# An antibody Fv against a bacterial KaiB family protein

The starting design laid its heavy CDR-H3 loop along a strand of the target, a bacterial protein of the circadian clock KaiB family. CDR-H1 and CDR-H2 covered the adjoining sheet and helix, with the light chain alongside. No binding was measured: every structure and outcome here was computed.

Target: MDTEQGQYVLRLYISGMTSNSRKAIENTKKICDEFLEGHYELEIIDIHQQPIFAKEGQIVAAPTLVKELPPPLRKFIGDMSKTERILAGLDLRKKN

Starting design: VH: QVQLVESGPALVKPTQTLTLTCSFSGFSLTRRYARVSWIRQPPGKALEWLALILGNDIKAYSSSLKTRLTISKDTSKSQVVLTMTNMDPVDTATYYCARKGLIITLSGDTMDLWGRGTLVTVSS VL: QPVLTQPPSASGTPGQRVTISCSGSSSNIGNLAVSWYQQVPGTAPKLLIYGDDFRPSGVPDRFSGSKSATSASLAISGLQSEDEADYYCAAHGGSNSLELVFGGGTKLTVL

Co-folded model of the target and the binder:
């Protein structure tokens, strides 16, 4: 029984495990855990190590967070620290 | 339930071609970067990565074995197939298929879901 | 492509902290994402650490990973008898950067 419906598919593109990249990872994970728990899949893609995925994802800057599912596709550039902007772009509301 | 099961066990003669099938359930290879990998382990020796295939049909092979390996998938049957040509007694090993099952992963071949493994013996 | 070198064995007594190292054939292992696998003999490997220091759900926090520019380390604190196993580091490389390479493995004995 496939239960993938309603699931967010997110990809966080980074270029090397820099402090900025680690901050983007931490911020993205916090958003996912708080607002999407049980309903997301997150893949962190290091395009320095695996440059084939920069072309595959049409990525021109890092860090970049991409919401692939649900449509529409959305991209966010930076360390993902601006939580309200990310939530708005993901069509999520901050609770409380 | 996510499950992977390798075909076999198998006994092959030197120079023959090995064909292994990984049958899986509880996930699909329809997502672009979903993946299944093959790894082997000769008795008493280290793990050796062989190949992977992604849902978008990108493939990769071990550099030392690439001329002998072919990987393919049949998404409708939930199967991944590995072939390895020109088998030799040194290829005797347990062969595993594996994939990621974690909600969060770093790219590369992060594998937390493994089959039980299948013994392939190449007669001397 | 990188060659990952591990000591062939390690040992400790219950309650001790043990570290297992993984060094690359070049000085740039710091640019690679390193993962660690545990294998109890006769069983399939189990993922312990990915992305240098991330721990999957269900792995006890006494397992930890770290990395410097020249080596990666797996640390096991509060050593227990069930930790007796083989341990492998892994990192990717090769053509198109999708190939995974395993270290030679470290047999950990709990005394």
């Amino acid at each position: 029984m496939d239960t993938e419906q309603g699931q967010y598919v997110l990809r966080l593109y980074i270029s090397g495990m820099t402090s900025n990249s680690r901050k983007a990872i931490e911020n993205t994970k916090k958003i996912c855990d708080e607002f999407l728990e049980g309903h997301y899949e997150l893949e962190i893609i290091d395009i320095h190590q695996q440059p084939i995925f920069a072309k595959e994802g049409q990525i021109v800057a890092a860090p970049t967070l991409v919401k692939e599912l649900p449509p529409p596709l959305r991209k966010f550039i930076g360390d993902m620290s601006k939580t309200e902007r990310i939530l708005a772009g993901l069509d999520l509301r901050k609770k409380n | 339930q996510v499950q992977l099961v390798e075909s076999g066990p198998a006994l092959v003669k030197p120079t023959q071609t090995l064909t292994l099938t990984c049958s899986f359930s509880g996930f699909s290879l329809t997502r672009r970067y979903a993946r299944v990998s093959w790894i082997r382990q000769p008795p008493g020796k280290a793990l050796e990565w062989l190949a992977l295939i992604l849902g978008n049909d990108i493939k990769a092979y071990s550099s030392s074995l690439k001329t002998r390996l072919t990987i393919s998938k049949d998404t409708s049957k939930s199967q991944v197939v590995l072939t390895m040509t020109n088998m030799d007694p040194v290829d005797t090993a347990t062969y595993y298929c594996a994939r990621k099952g974690l909600i969060i992963t770093l790219s590369g071949d992060t594998m937390d879901l493994w089959g039980r493994g299948t013994l392939v013996t190449v007669s001397s | 492509q990188p060659v990952l070198t591990q000591p062939p064995s390690a040992s400790g007594t219950p309650g001790q902290r043990v570290t297992i190292s993984c060094s690359g054939s070049s000085s740039n292992i710091g640019n690679l994402a390193v993962s660690w696998y545990q294998q109890v003999p006769g069983t399939a490997p189990k993922l312990l650490i990915y992305g240098d220091d991330f721990r999957p759900s269900g792995v006890p926090d006494r397992f930890s990973g770290s990395k410097s520019a020249t080596s990666a380390s797996l640390a096991i604190s509060g050593l227990q008898s069930e930790d007796e196993a083989d341990y492998y580091c892994a990192a990717h490389g090769g053509s198109n950067s999708l190939e995974l390479v395993f270290g030679g493995g470290t047999k950990l004995t709990v005394l």

Numbering runs sequentially along each chain. Antibody residues are marked heavy or light; all others are the target's.

## CDR-H1, CDR-L1 and the target strand

The first variant combined heavy Y33F with light N31G, A33Y and H92N. Heavy Tyr33 had rested against Arg11, Glu43, Ile45 and Phe53; the light residues had touched Gln49, through backbone or only faintly. The result was a better predicted binder and became the working design. Heavy Phe33 traded Glu43 for Glu56, while light Tyr33 reached Met17 and hydrogen-bonded to Asp46. That added reach plausibly helped, though no mutation was isolated.

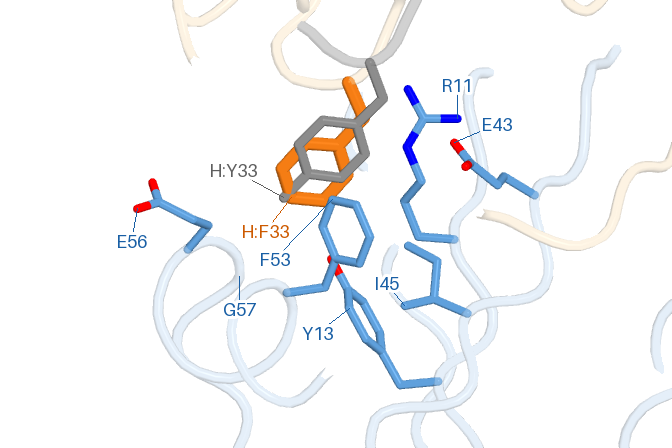
Heavy Y33F near Arg11, Ile45 and Phe53, with the old side chain gray, the new orange and target residues blue. These views use one predicted model apiece and draw its polar contacts as dashes; only those that persist from model to model count as bonds in the text.

Heavy S107T altered a serine that touched Glu43 and Ile45 and paired backbones with Ile44. Predicted binding was about the same, and the working design stood. Threonine contacted Asp46 instead, apparently an even exchange.

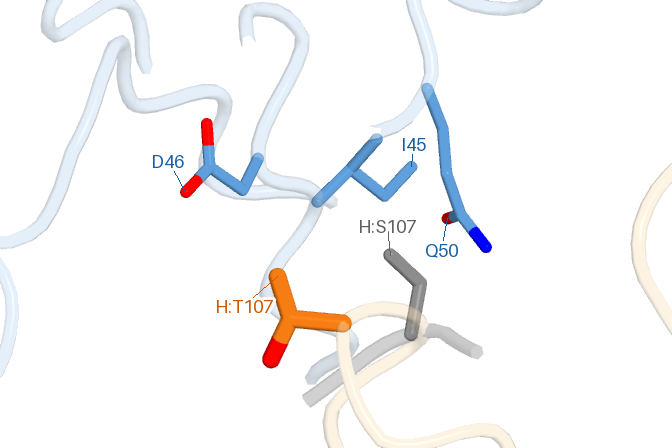
Heavy S107T near Ile45, Asp46 and Gln50, with the old binder laid onto the new pose.

Heavy R35Q, K100H and S107D came with light Y33P. Heavy Arg35 and Lys100 had formed salt bridges to Glu43, heavy Ser107 lay beside it, and light Tyr33 bonded to Asp46. This variant was predicted to bind far worse and was dropped. It could not be placed reliably on the target; removing positive charges and adding a negative one near Glu43 was a plausible cause.

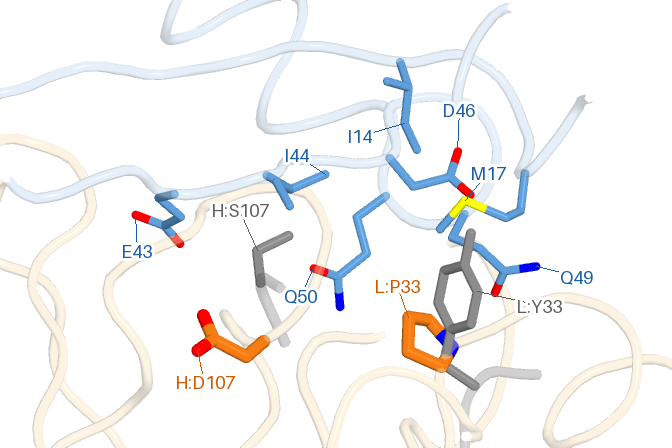
Heavy S107D and light Y33P, laid onto the earlier pose, near Met17, Glu43 and Asp46.

## The hydrophobic patches

Heavy L54F and L106F enlarged leucines that touched Phe53 and Ile44, respectively. The pair was expected to help and was carried forward. Heavy Phe54 stayed on Phe53, and heavy Phe106 spanned Ile44 and Met17, while neighbouring residues gained hydrogen bonds to Glu43. The larger rings probably covered these nonpolar surfaces more fully.

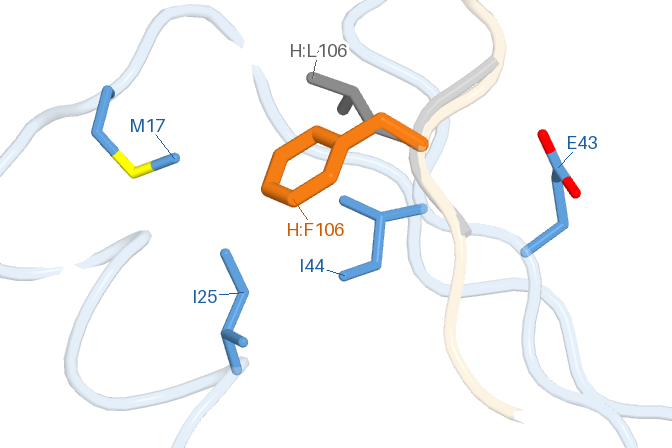
Heavy L106F near Met17, Ile25 and Ile44.

Heavy F33Y, I104V and T105S were joined by light Y33A. Heavy Phe33 had packed between Arg11 and Phe53, heavy Ile104 against Lys29, Tyr40, Leu42 and Ile44, and heavy Thr105 along the strand; light Tyr33 held Met17, Asp46 and Gln49. This was a poorer predicted binder and was set aside. Heavy Tyr33 retained only Arg11, and light Ala33 merely grazed Met17. Either loss could have explained the decline.

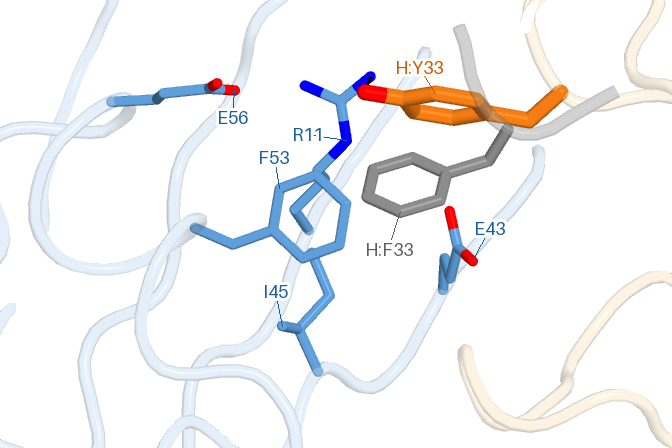
Heavy F33Y near Arg11, Ile45 and Phe53.

## CDR-H3 and the surrounding loops

Heavy I103L and light D53E changed an isoleucine on Tyr40 and an aspartate paired with Arg22. The variant was predicted to bind worse and was not kept. Both interactions survived, and although light Ser97 lost a bond to Gln50, the contacts offered no clear explanation.

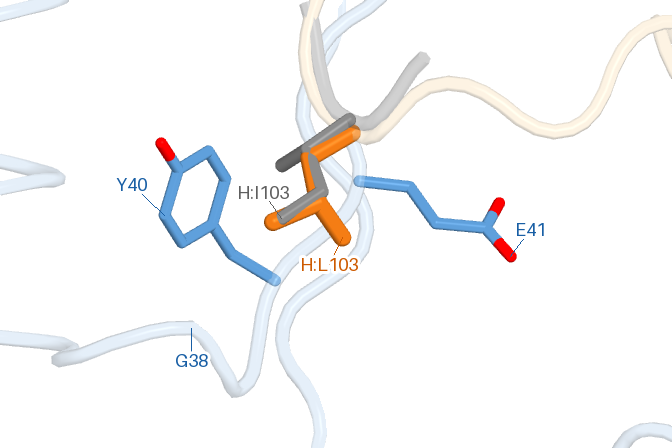
Heavy I103L near Gly38, Tyr40 and Glu41.

Heavy F33Y and T105S returned with heavy D109V and light Y33I. Heavy Phe33 had contacted Arg11, Glu43, Ile45 and Phe53, heavy Thr105 bonded to Glu43, and light Tyr33 to Asp46; heavy Asp109 had no lasting partner. The set was expected to hurt and was discarded. Light Ile33 still touched Met17 but could not hydrogen-bond to Asp46. Glu43 also lost its bonds to heavy residues 100, 105 and 107, which likely contributed.

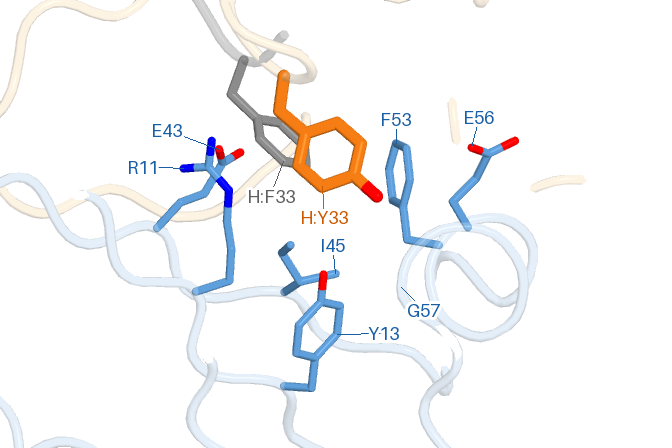
Heavy F33Y near Arg11, Glu43, Ile45 and Phe53.

Heavy F33W, T105I and F106T accompanied light D53F. These replaced the heavy-chain rings on Ile45 and Met17, the threonine paired with Leu42 and Ile44, and the salt bridge to Arg22. A poorer predicted binder resulted, leaving the working design unchanged. The pose shifted: heavy Trp33 touched only Phe53 and Glu56, backbone pairing with Leu42 vanished, and light Phe53 offered Arg22 no countercharge. The disturbed strand pairing may have been costly.

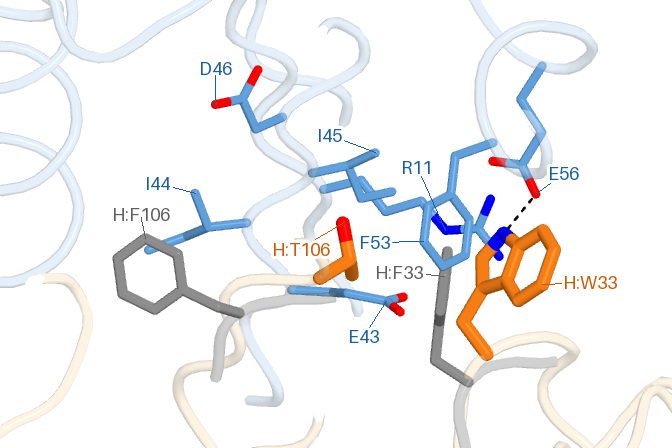
Heavy F33W and F106T near Arg11, Ile44, Ile45 and Phe53.

Heavy I104V, T105S, S107T and D112G all fell in CDR-H3. Heavy Ile104 had packed near Tyr40 and Leu42, heavy Thr105 and Ser107 bonded along the strand, and heavy Asp112 made no stable contact. This variant was predicted to bind better and became the working design. Backbone pairing held, and heavy Ser105 and Thr107 both offered hydroxyls to Glu43, a plausible benefit. Since I104V and T105S had also appeared in poorer variants, their companions probably mattered.

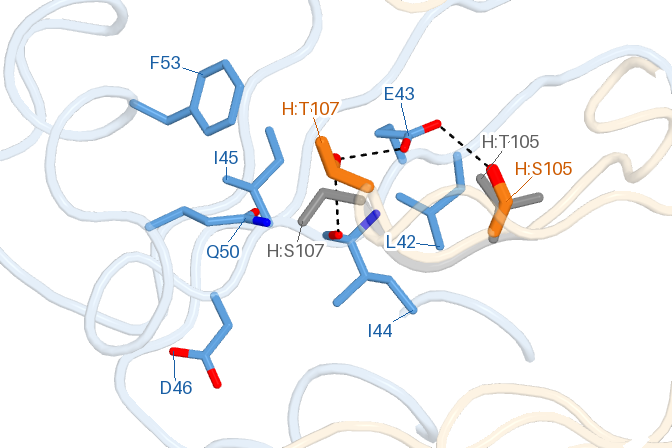
Heavy S107T and T105S near Leu42, Glu43, Ile44 and Phe53.

## Around Glu43 and Tyr40

Heavy F33D and light G31R replaced the ring spanning Arg11, Glu43, Ile45 and Phe53 and a glycine whose backbone bonded to Gln49. The pair was expected to hurt greatly and was rejected. Light Arg31 kept the backbone bond. Heavy Asp33 gained a salt bridge to Arg11 but abandoned Ile45 and Phe53 and sat close to Glu43, so lost packing and repulsion probably outweighed the gain.

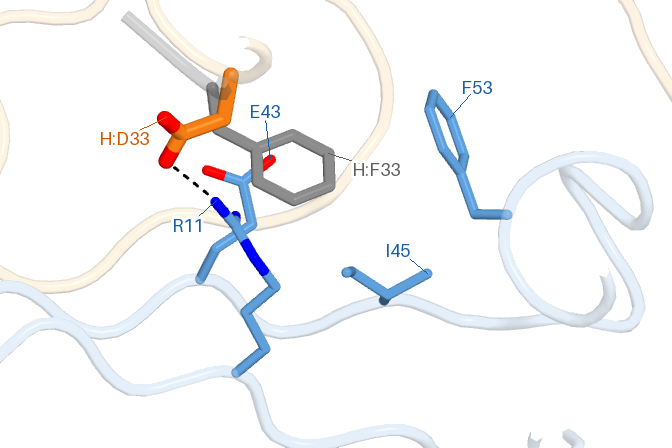
Heavy F33D near Arg11, Glu43, Ile45 and Phe53.

Heavy R35Q and S105H changed two partners of Glu43, one a salt bridge, the other a hydrogen bond. The variant was a far poorer predicted binder and went no further. Heavy Gln35 lost contact, while heavy His105 kept its backbone pairing but only leaned against Glu43. The carboxylate was probably left poorly compensated.

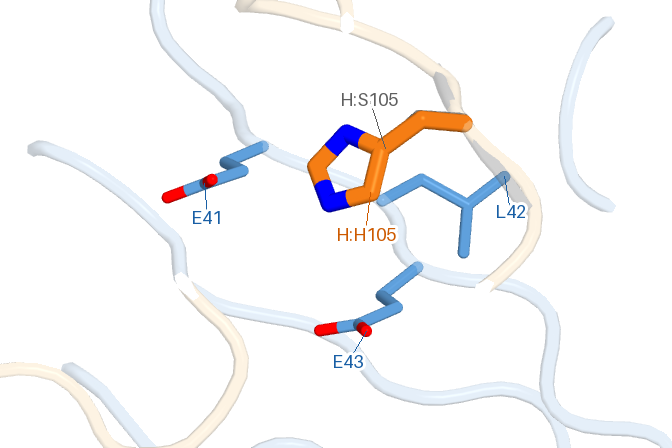
Heavy S105H near Glu41, Leu42 and Glu43.

Heavy I103Y, S105D and F106L came with light S95L. Heavy Ile103 had touched Gly38, Tyr40 and Leu42, heavy Ser105 bonded to Glu43, and heavy Phe106 covered Met17 and Ile44; light Ser95 had no regular contact. This set was predicted to bind much worse and was dropped. Light Leu95 reached Gln49, but heavy Leu106 lost Met17 and pairing with Leu42 broke. Heavy Asp105 likely added repulsion from Glu43.

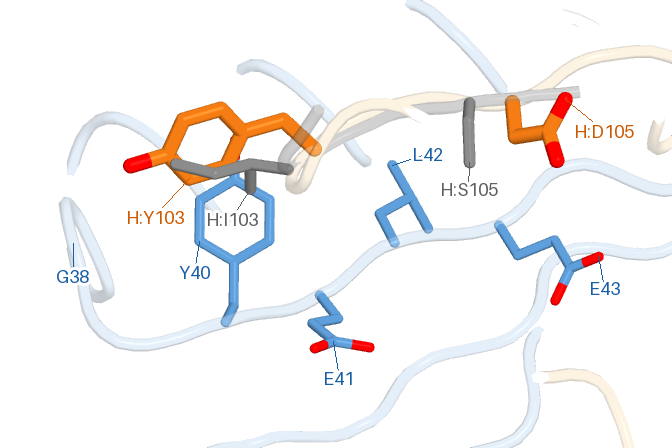
Heavy I103Y and S105D near Tyr40, Leu42 and Glu43.

Heavy I103P alone replaced that isoleucine beside Gly38 and Tyr40. It gave a better predicted binder and was adopted. Proline retained Tyr40 and the backbone bond to Leu42 without adding contacts. Its ring may have stiffened the loop in a shape suited to pairing, which leucine and tyrosine could not do.

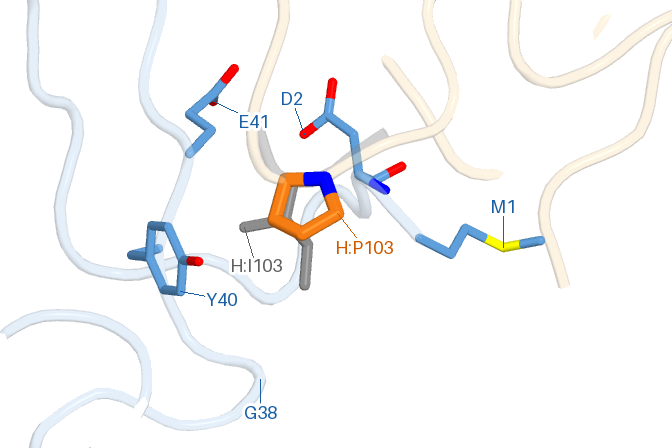
Heavy I103P near Gly38, Tyr40 and Glu41.

## Phe53 and the light-chain rim

Heavy F33L, R35Q and F54I were combined with light Y50S. Both heavy phenylalanines had touched Phe53, heavy Arg35 paired with Glu43, and light Tyr50, in the framework, brushed Lys29. These mutations were expected to hurt badly and were not retained. Heavy Ile54 still met Phe53, but heavy Leu33 left it and Ile45, and heavy Gln35 again lost Glu43. Every variant containing R35Q fared far worse in prediction, implicating that salt bridge without isolating it.

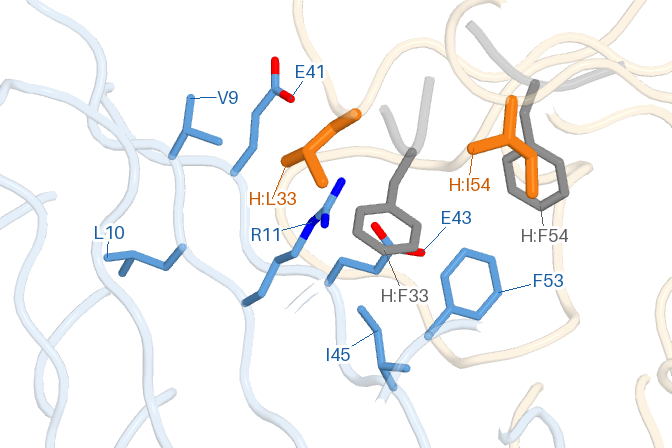
Heavy F33L and F54I near Arg11, Glu43, Ile45 and Phe53.

Light S97Q lengthened a serine that scarcely reached Gln49 and Gln50. Predicted binding was essentially unchanged, so the working design stayed. A new backbone bond to Gln50 was perhaps offset by light Asn96 losing Gln49 and Pro51, and heavy Arg32 losing its salt bridge to Glu56.

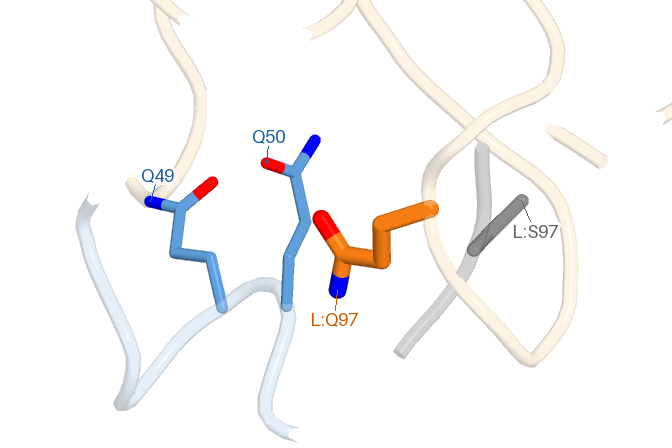
Light S97Q near Gln49 and Gln50.

## What the target wants

The best design carried heavy Y33F, L54F, I103P, I104V, T105S, L106F, S107T and D112G, with light N31G, A33Y and H92N. It was predicted to bind far better than the start, with a confidently modelled interface.

Final design: VH: QVQLVESGPALVKPTQTLTLTCSFSGFSLTRRFARVSWIRQPPGKALEWLALIFGNDIKAYSSSLKTRLTISKDTSKSQVVLTMTNMDPVDTATYYCARKGLPVSFTGDTMGLWGRGTLVTVSS VL: QPVLTQPPSASGTPGQRVTISCSGSSSNIGGLYVSWYQQVPGTAPKLLIYGDDFRPSGVPDRFSGSKSATSASLAISGLQSEDEADYYCAANGGSNSLELVFGGGTKLTVL

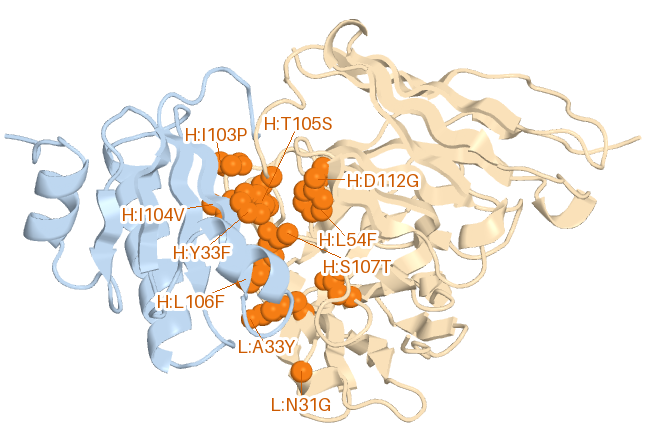
The whole final complex, target pale blue and binder pale orange, with side chains that differ from the start as orange spheres.

The predictions favored a CDR-H3 paired backbone to backbone with Leu42 and Ile44, with heavy Pro103 against Tyr40. Glu43 was best served by positive charges at heavy 35 and 100 and small hydroxyl side chains at heavy 105 and 107. Aromatic rings suited the nonpolar patches: heavy Phe33 on Ile45 and Phe53, heavy Phe54 on Phe53, and heavy Phe106 on Met17 and Ile44. Light Tyr33 supplied packing and a bond to Asp46, while light Asp53 countered Arg22.

The predictions disfavored variants that placed acids near Glu43, removed heavy Arg35, replaced heavy Phe33 or light Tyr33, or broke the strand pairing. Most of these lessons came from grouped mutations, so they apply more firmly to regions than to single residues.